Engineer: The target is antibiotic biosynthesis monooxygenase from Streptomyces: MHAVIGVWSMDESRHEEQMRTLRGRIVPEVSALPGLAAAYCAHDPETGKYHTTVVFADESSAAGFKQYLEGQSQAAAQAGVTADTLALAEVVAATAPEGEQQS

The starting nanobody, numbered sequentially along its chain, is: EVQLVESGGGLVQAGESLRLSCAASGSIVEFLAVGWYRQPPGKQREGVAAILTSGPPFYAESVKGRFAISKANAKNTVYLQMNSLRPEDTAVYYCKVSRGVGEYWGQGTQVTVSS

In silico complex, binder last:
């Protein structure tokens, strides 16, 4: 599995518009992506930044999504959203069922 | 109030092609995302192909290079061209469109690929 991990800065004066876009367009679009395993968008109230983790079954799906996001950077900036970081990462560990984490 | 009607399914031999259609009661260009899903026998529904608001189409790895999603705005229709079909492509195929917070699904069309 591979993930696209992002840290995003948002213009807080446009928060409601951005949340409407997130829930009304982005979540449905990401939900339609082939190979999607899980996706989370979390708000850090201490920094005001958003953190995204979008997990795919294979590297090529994750890489394609990262390229898609990079292609959206100008449109996102016009909506007051910029990527501080955007990384393609391999999932190397996950929470295991009870009793399976042995060292 | 969006209604979706899939068509074009059927029984074909391995290696043949089919073209699925999904006709919508409204303009497809007003939708934020359009996609095709399939449910193989005894398995969960899985994503096959999608078109987002911009950028290239997305495909499941198992269908890349064989399937092509497209839309015809003037006909309010989404297509899935399925080439080089394999028995593993046997499934009920569903179209989905998203409009704002609403999601709309078709009833499904059966595709059966025999060896």
């Amino acid at each position: 599995m591979h993930a696209v991990i992002g840290v995003w800065s948002m213009d807080e004066s446009r928060h409601e518009e951005q949340m409407r876009t997130l829930r009304g367009r982005i979540v449905p679009e990401v939900s339609a992506l082939p190979g999607l395993a899980a996706a989370y968008c979390a708000h850090d109230p201490e920094t005001g930044k958003y953190h995204t983790t979008v997990v795919f079954a294979d590297e090529s799906s994750a890489a394609g999504f990262k390229q898609y996001l990079e292609g959206q950077s100008q449109a996102a900036a016009q909506a007051g959203v910029t990527a501080d970081t955007l990384a393609l990462a391999e999932v190397v560990a996950a929470t295991a069922p009870e009793g399976e984490q042995q060292s | 109030e969006v209604q979706l009607v899939e068509s074009g399914g059927g029984l074909v031999q391995a290696g043949e092609s089919l073209r699925l259609s999904c006709a919508a009661s409204g303009s497809i260009v007003e939708f934020l995302a359009v996609g095709w899903y399939r449910q193989p026998p005894g398995k969960q529904r899985e994503g096959v192909a999608a078109i987002l608001t911009s950028g290239p189409p997305f495909y499941a790895e198992s269908v890349k290079g064989r399937f092509a999603i497209s839309k015809a705005n003037a006909k309010n229709t989404v297509y899935l061209q399925m080439n080089s079909l394999r028995p593993e492509d046997t499934a009920v195929y569903y179209c989905k469109v998203s409009r704002g917070v609403g999601e709309y699904w078709g009833q499904g069309t059966q595709v059966t690929v025999s060896s």

Analyst: Every structure and binding outcome here is a computer prediction, not a measurement.

Engineer: What does L52M+S54T+G55S do in CDR2?

Analyst: It is predicted to impair binding. The binder's Leu52 rests against the target's Glu29, Leu33 and Tyr68, Ser54 hydrogen-bonds to the target's Gln72, and Gly55 has no lasting contact. The candidate has no reliable placement on the target. Flexible methionine may fill the leucine's space less well, but the three mutations can't be separated.

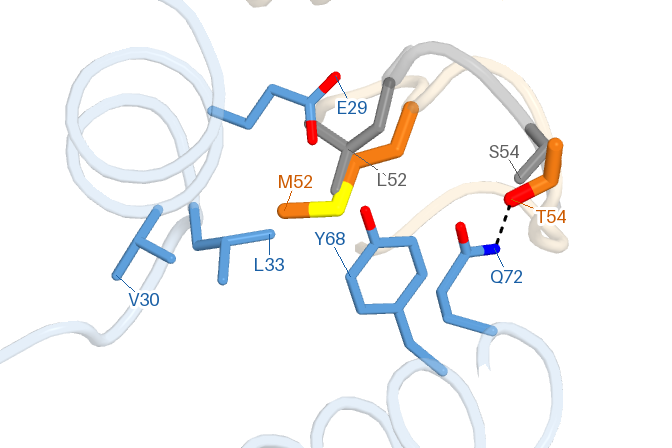
L52M and S54T near the target's Glu29, Leu33, Tyr68 and Gln72, with old side chains gray, new ones orange and target residues blue. The close-ups each come from a single predicted structure, whose polar contacts are dashed; the discussion ignores those that don't recur across predictions.

Engineer: And A50S+G55S+S98D, again from the start?

Analyst: The modelled interaction gets weaker, with no clear binding position. The binder's Ala50 in CDR2 sits against the target's Ala32, and Ser98 in CDR3 grazes the target's Pro28. Putting a hydroxyl and a charge beside these nonpolar residues may be costly, though replacing Gly55 could also matter.

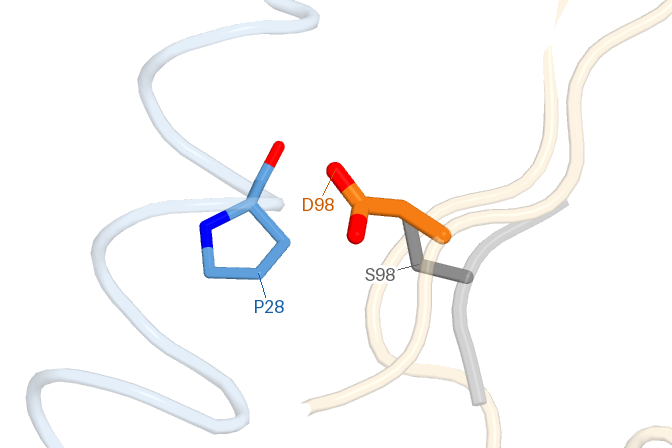
S98D beside the target's Pro28, with the candidate overlaid on the earlier design's pose.

Engineer: What about L32R alone, in CDR1?

Analyst: Binding is predicted to suffer. The binder's Leu32 lies against the target's Arg25, and with arginine there the complex becomes uncertain. A long, positive side chain next to another arginine is plausibly repelled.

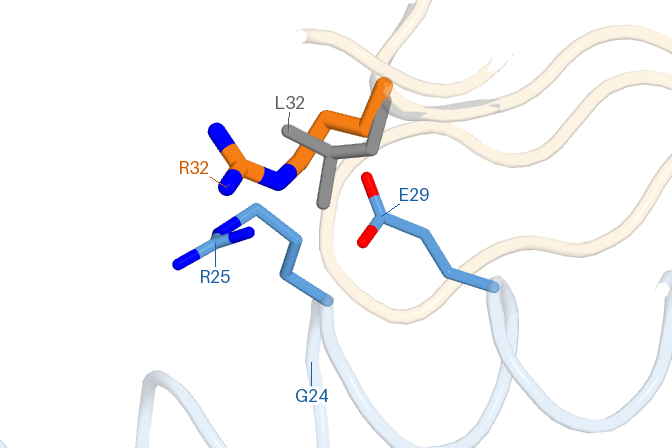
L32R near the target's Gly24, Arg25 and Glu29, with the candidate overlaid on the earlier design's pose.

Engineer: How does T53V+S54D+Y59H fare?

Analyst: This CDR2 candidate weakens the modelled interaction. The binder's Thr53 hydrogen-bonds to the target's Glu29 through both backbone and side chain, Ser54 bonds to the target's Gln72, and Tyr59 brushes the target's Pro34. Valine lacks threonine's hydroxyl, and aspartate brings negative charge toward Glu29. Either might contribute, but no dependable arrangement emerges to check.

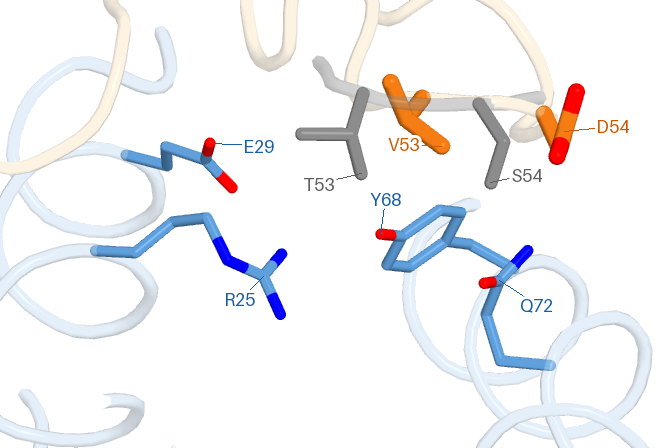
T53V and S54D with the target's Arg25, Glu29, Tyr68 and Gln72.

Engineer: What happens with L52F+F58L+V101F?

Analyst: The prediction is impaired binding, without a settled complex. The binder's Leu52 and Phe58 share a hydrophobic patch on the target around Leu33 and Tyr68, with Phe58 also reaching Pro34. In CDR3, Val101 only skims the target's Gly24. Taking the ring from position 58 may leave the patch poorly covered, although the added bulk elsewhere could be responsible.

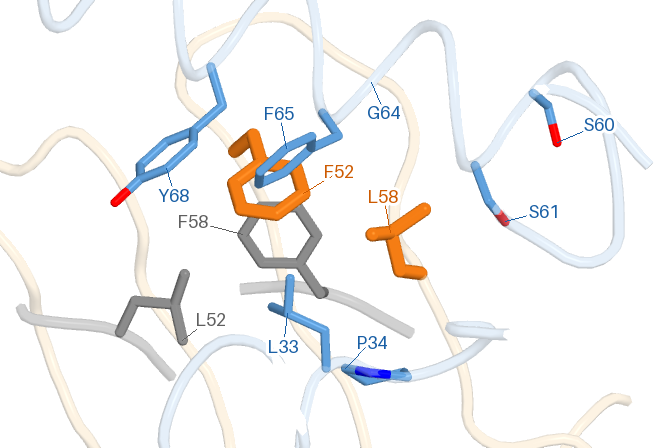
F58L and L52F among the target's Leu33, Pro34, Phe65 and Tyr68.

Engineer: What does L32V do?

Analyst: The modelled interaction gets much stronger. Where the binder's leucine leans on the target's Arg25, valine meets both Arg25 and Glu29. The shorter, branched side chain probably lets CDR1 sit more snugly against this helix. This candidate becomes the working design.

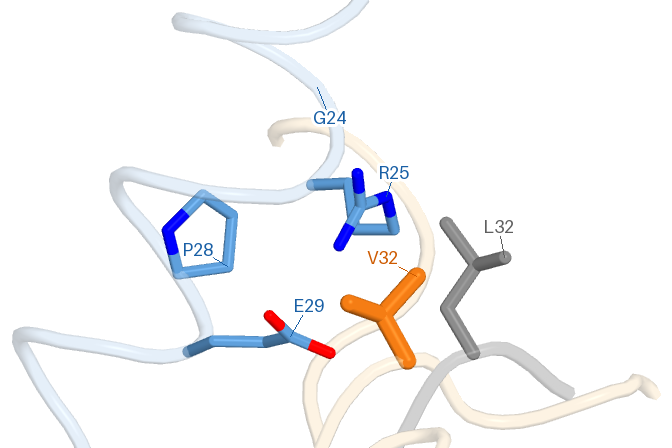
L32V beside the target's Gly24, Arg25, Pro28 and Glu29.

Engineer: What if G55F is added to it?

Analyst: That is predicted to impair binding severely. The binder's Gly55 lies just within reach of the target's Tyr68, and with phenylalanine the nanobody has no convincing placement. The ring may crowd the site, or the CDR2 turn may need glycine's backbone freedom.

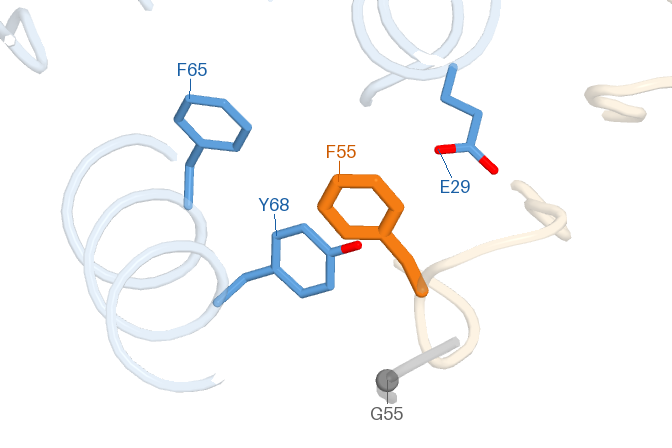
G55F near the target's Glu29, Phe65 and Tyr68.

Engineer: And V32A+L52F+S98N?

Analyst: The modelled interaction is far weaker, and the binding position is unresolved. Alanine would offer the target's Arg25 and Glu29 less surface than the binder's Val32 does. The mutations also enlarge Leu52, at the hydrophobic patch, and Ser98, beside the target's Pro28, so this candidate alone can't assign the cause.

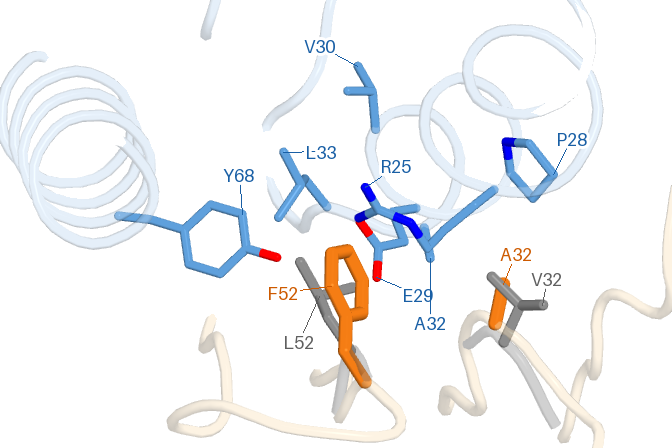
L52F and V32A near the target's Arg25, Glu29, Leu33 and Tyr68, with the candidate overlaid on the earlier design's pose.

Engineer: How about L52F+S98N+G100P?

Analyst: It is predicted to improve binding, and becomes the working design. The binder's Phe52 keeps leucine's partners on the target: Glu29, Leu33 and Tyr68. Serine at 98 only grazes the target's Pro28, whereas asparagine rests on it and hydrogen-bonds to its backbone and to the target's Ser31. Pro100 presses against the target's Gly24 more closely than glycine does and may stiffen CDR3.

Elsewhere, the binder's Pro56 gains contact with the target's Tyr68, while Thr53 loses its contact with Arg25 and its bonds to Glu29. No mutation earns the credit alone. Since L52F and S98N also occur in the previous candidate, the difference lies in keeping Val32, adding Pro100, or both.

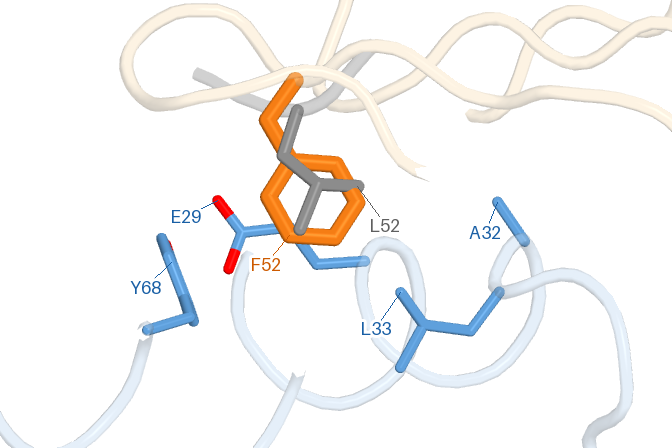
L52F with the target's Glu29, Ala32, Leu33 and Tyr68.

Engineer: What comes of T53S+P56A+R99L?

Analyst: The modelled interaction strengthens, so these mutations join the working design. The binder's position 53 has no lasting contact before or after, Ala56 meets the target's Tyr68 as proline does, and Leu99, like arginine, just brushes the target's Pro28. The framework's Glu61 now nestles against the target's Ser60. These small shifts don't really explain the gain.

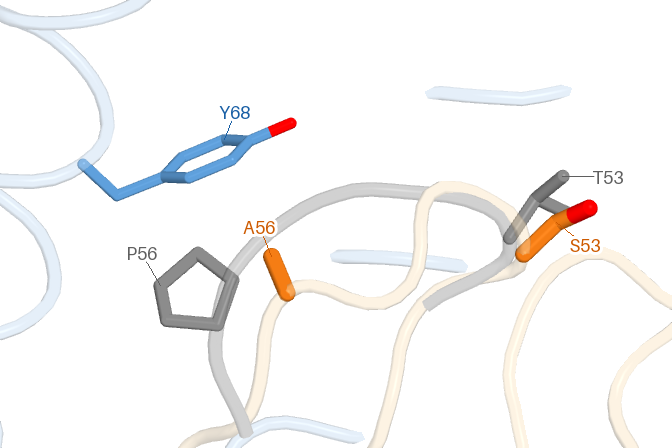
P56A and T53S near the target's Tyr68.

Engineer: What does A33P do in CDR1?

Analyst: Predicted binding drops sharply. The binder's Ala33 lightly touches the target's Pro28, Glu29 and Ala32, and with proline no trustworthy complex forms. Proline removes a backbone NH and restricts the chain, which may distort the end of the loop.

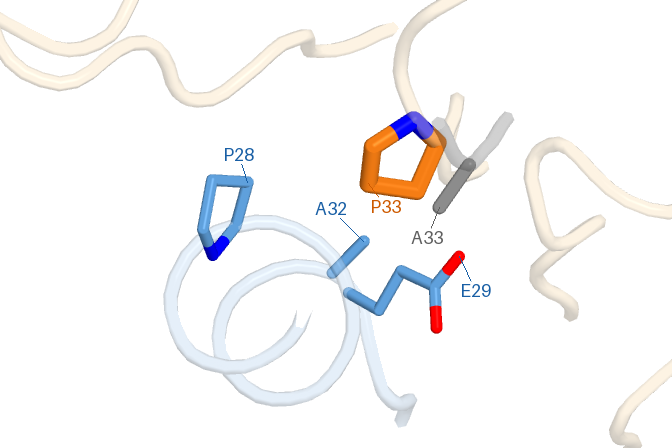
A33P facing the target's Pro28, Glu29 and Ala32.

Engineer: And A33I at the same position?

Analyst: It too is predicted to impair binding greatly, leaving the placement unclear. Isoleucine keeps the backbone NH but is much bulkier than alanine. The light contacts of the binder's Ala33 may therefore mark a tight gap with little room to fill.

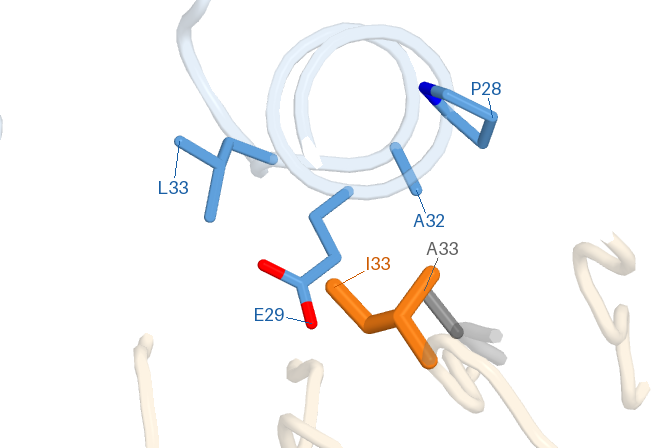
A33I facing the target's Pro28, Glu29, Ala32 and Leu33.

Engineer: What about V32Y+A33T+P100Q?

Analyst: The modelled interaction gets much weaker. The binder's Val32 fits against the target's Arg25, Pro28 and Glu29, but tyrosine only skims Gly24. Thr33 gains a hydrogen bond and closer contact with the target's Glu29, and Gln100 keeps proline's contact with Gly24.

The wider interface shifts too. The binder's Phe58 leaves the target's Tyr68 for Phe56 and Ser61, Ala50 loses the target's Ala32, and Asn98 loses its bond to Ser31, while the framework's Tyr37 bonds to the backbone of the target's Ala32. Larger CDR1 side chains may be pushing the nanobody out of register, and the new hydrogen bonds don't compensate.

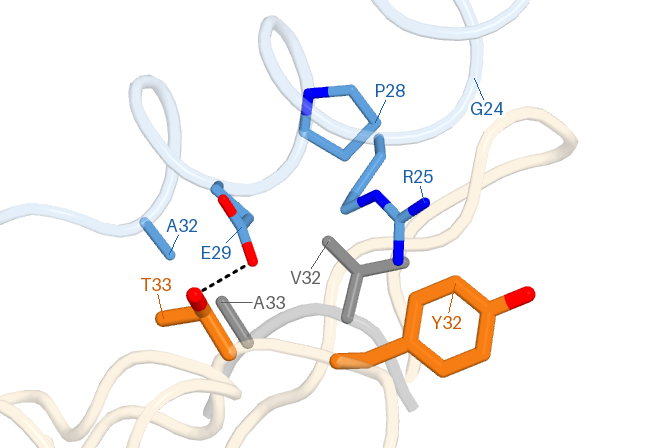
V32Y and A33T with the target's Gly24, Arg25, Pro28, Glu29 and Ala32.

Engineer: How does F58Q+Y59Q+N98L do?

Analyst: A large loss of binding is predicted, with no well-defined complex. The binder's Phe58 covers the target's Leu33, Pro34, Phe65 and Tyr68, a patch poorly suited to polar glutamine. Leucine's side chain cannot make Asn98's hydrogen bonds to the target's Pro28 and Ser31. Tyr59 only brushes the target's Pro34 and Ser61, so the other two mutations are likelier causes, though neither is isolated.

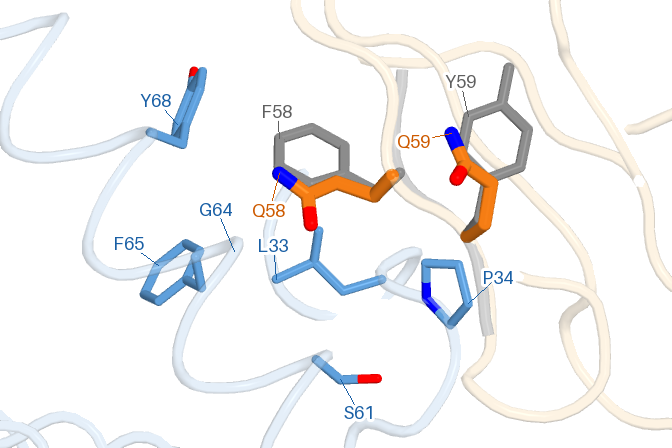
F58Q and Y59Q near the target's Leu33, Pro34, Ser61, Phe65 and Tyr68.

Engineer: What does L99A change?

Analyst: Predicted binding stays about the same. Alanine grazes the target's Pro28 as leucine does, although the binder's Glu61 loses its close fit against the target's Ser60. A large side chain seems unnecessary at 99. The working design keeps leucine.

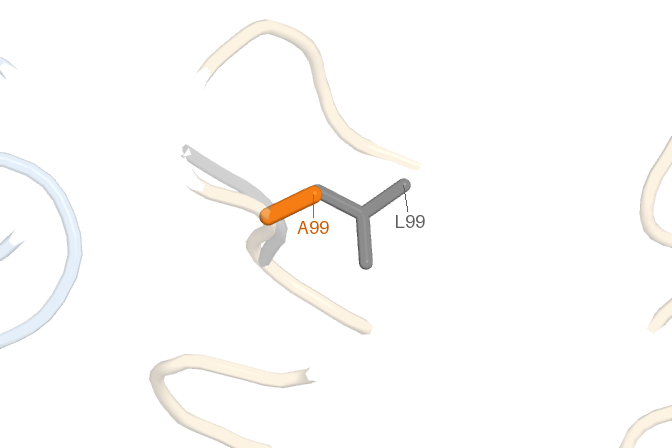
L99A, with no target residue close enough to be drawn.

Engineer: And Y59F?

Analyst: The modelled interaction is essentially unchanged. Either ring lightly touches the target's Pro34 and Ser61, so the hydroxyl appears to add little. The binder's Ala50 loses contact with Pro34 at no evident cost. The working design keeps tyrosine.

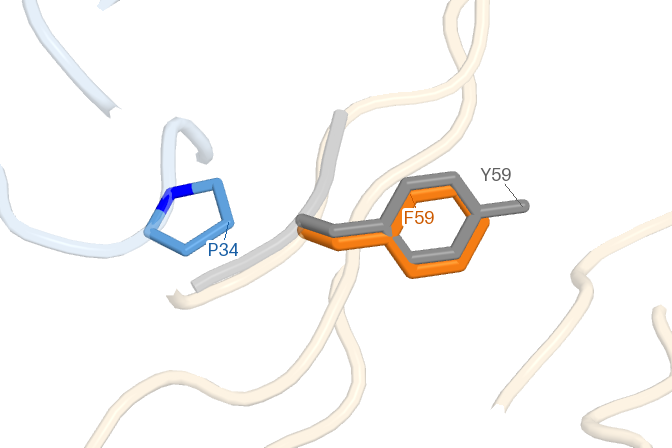
Y59F beside the target's Pro34.

Engineer: Which design is best overall?

Analyst: The one carrying L32V+L52F+T53S+P56A+S98N+R99L+G100P, which is predicted to bind far better than the start, with a confidently modelled interface: EVQLVESGGGLVQAGESLRLSCAASGSIVEFVAVGWYRQPPGKQREGVAAIFSSGAPFYAESVKGRFAISKANAKNTVYLQMNSLRPEDTAVYYCKVNLPVGEYWGQGTQVTVSS

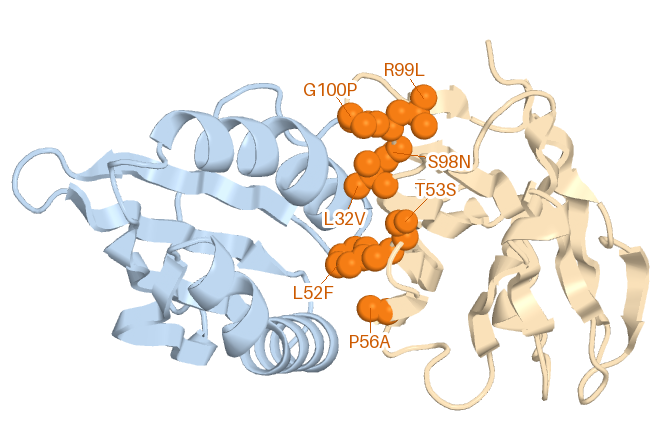
The whole final complex, with the target pale blue, the binder pale orange and side chains that differ from the start as orange spheres.

Engineer: So what does this target want from a binder?

Analyst: The predictions favor a close fit along the target's helix from Gly24 to Ala32, together with cover for its hydrophobic patch at Leu33, Pro34, Phe65 and Tyr68. The clearest preference is for compact valine at binder position 32, against the target's Arg25, Pro28 and Glu29, with small alanine beside it at 33.

In the best design, the binder's Phe52 and Phe58 cover the patch, flanked by Ala50 and Ala56. Asn98 hydrogen-bonds to the target's Pro28 and Ser31, Pro100 rests on Gly24, and the framework's Glu61 and Lys64 bond to the target's Ser60. Support for these choices comes from contacts and combined mutations, so their individual worth is less certain. Binder positions 59 and 99 tolerate the modest trimming tried.

The predictions disfavor arginine at binder position 32, proline or bulk at 33, and a large ring in place of Gly55. More tentatively, they argue against removing the ring at 58 or the hydrogen-bonding side chain at 98.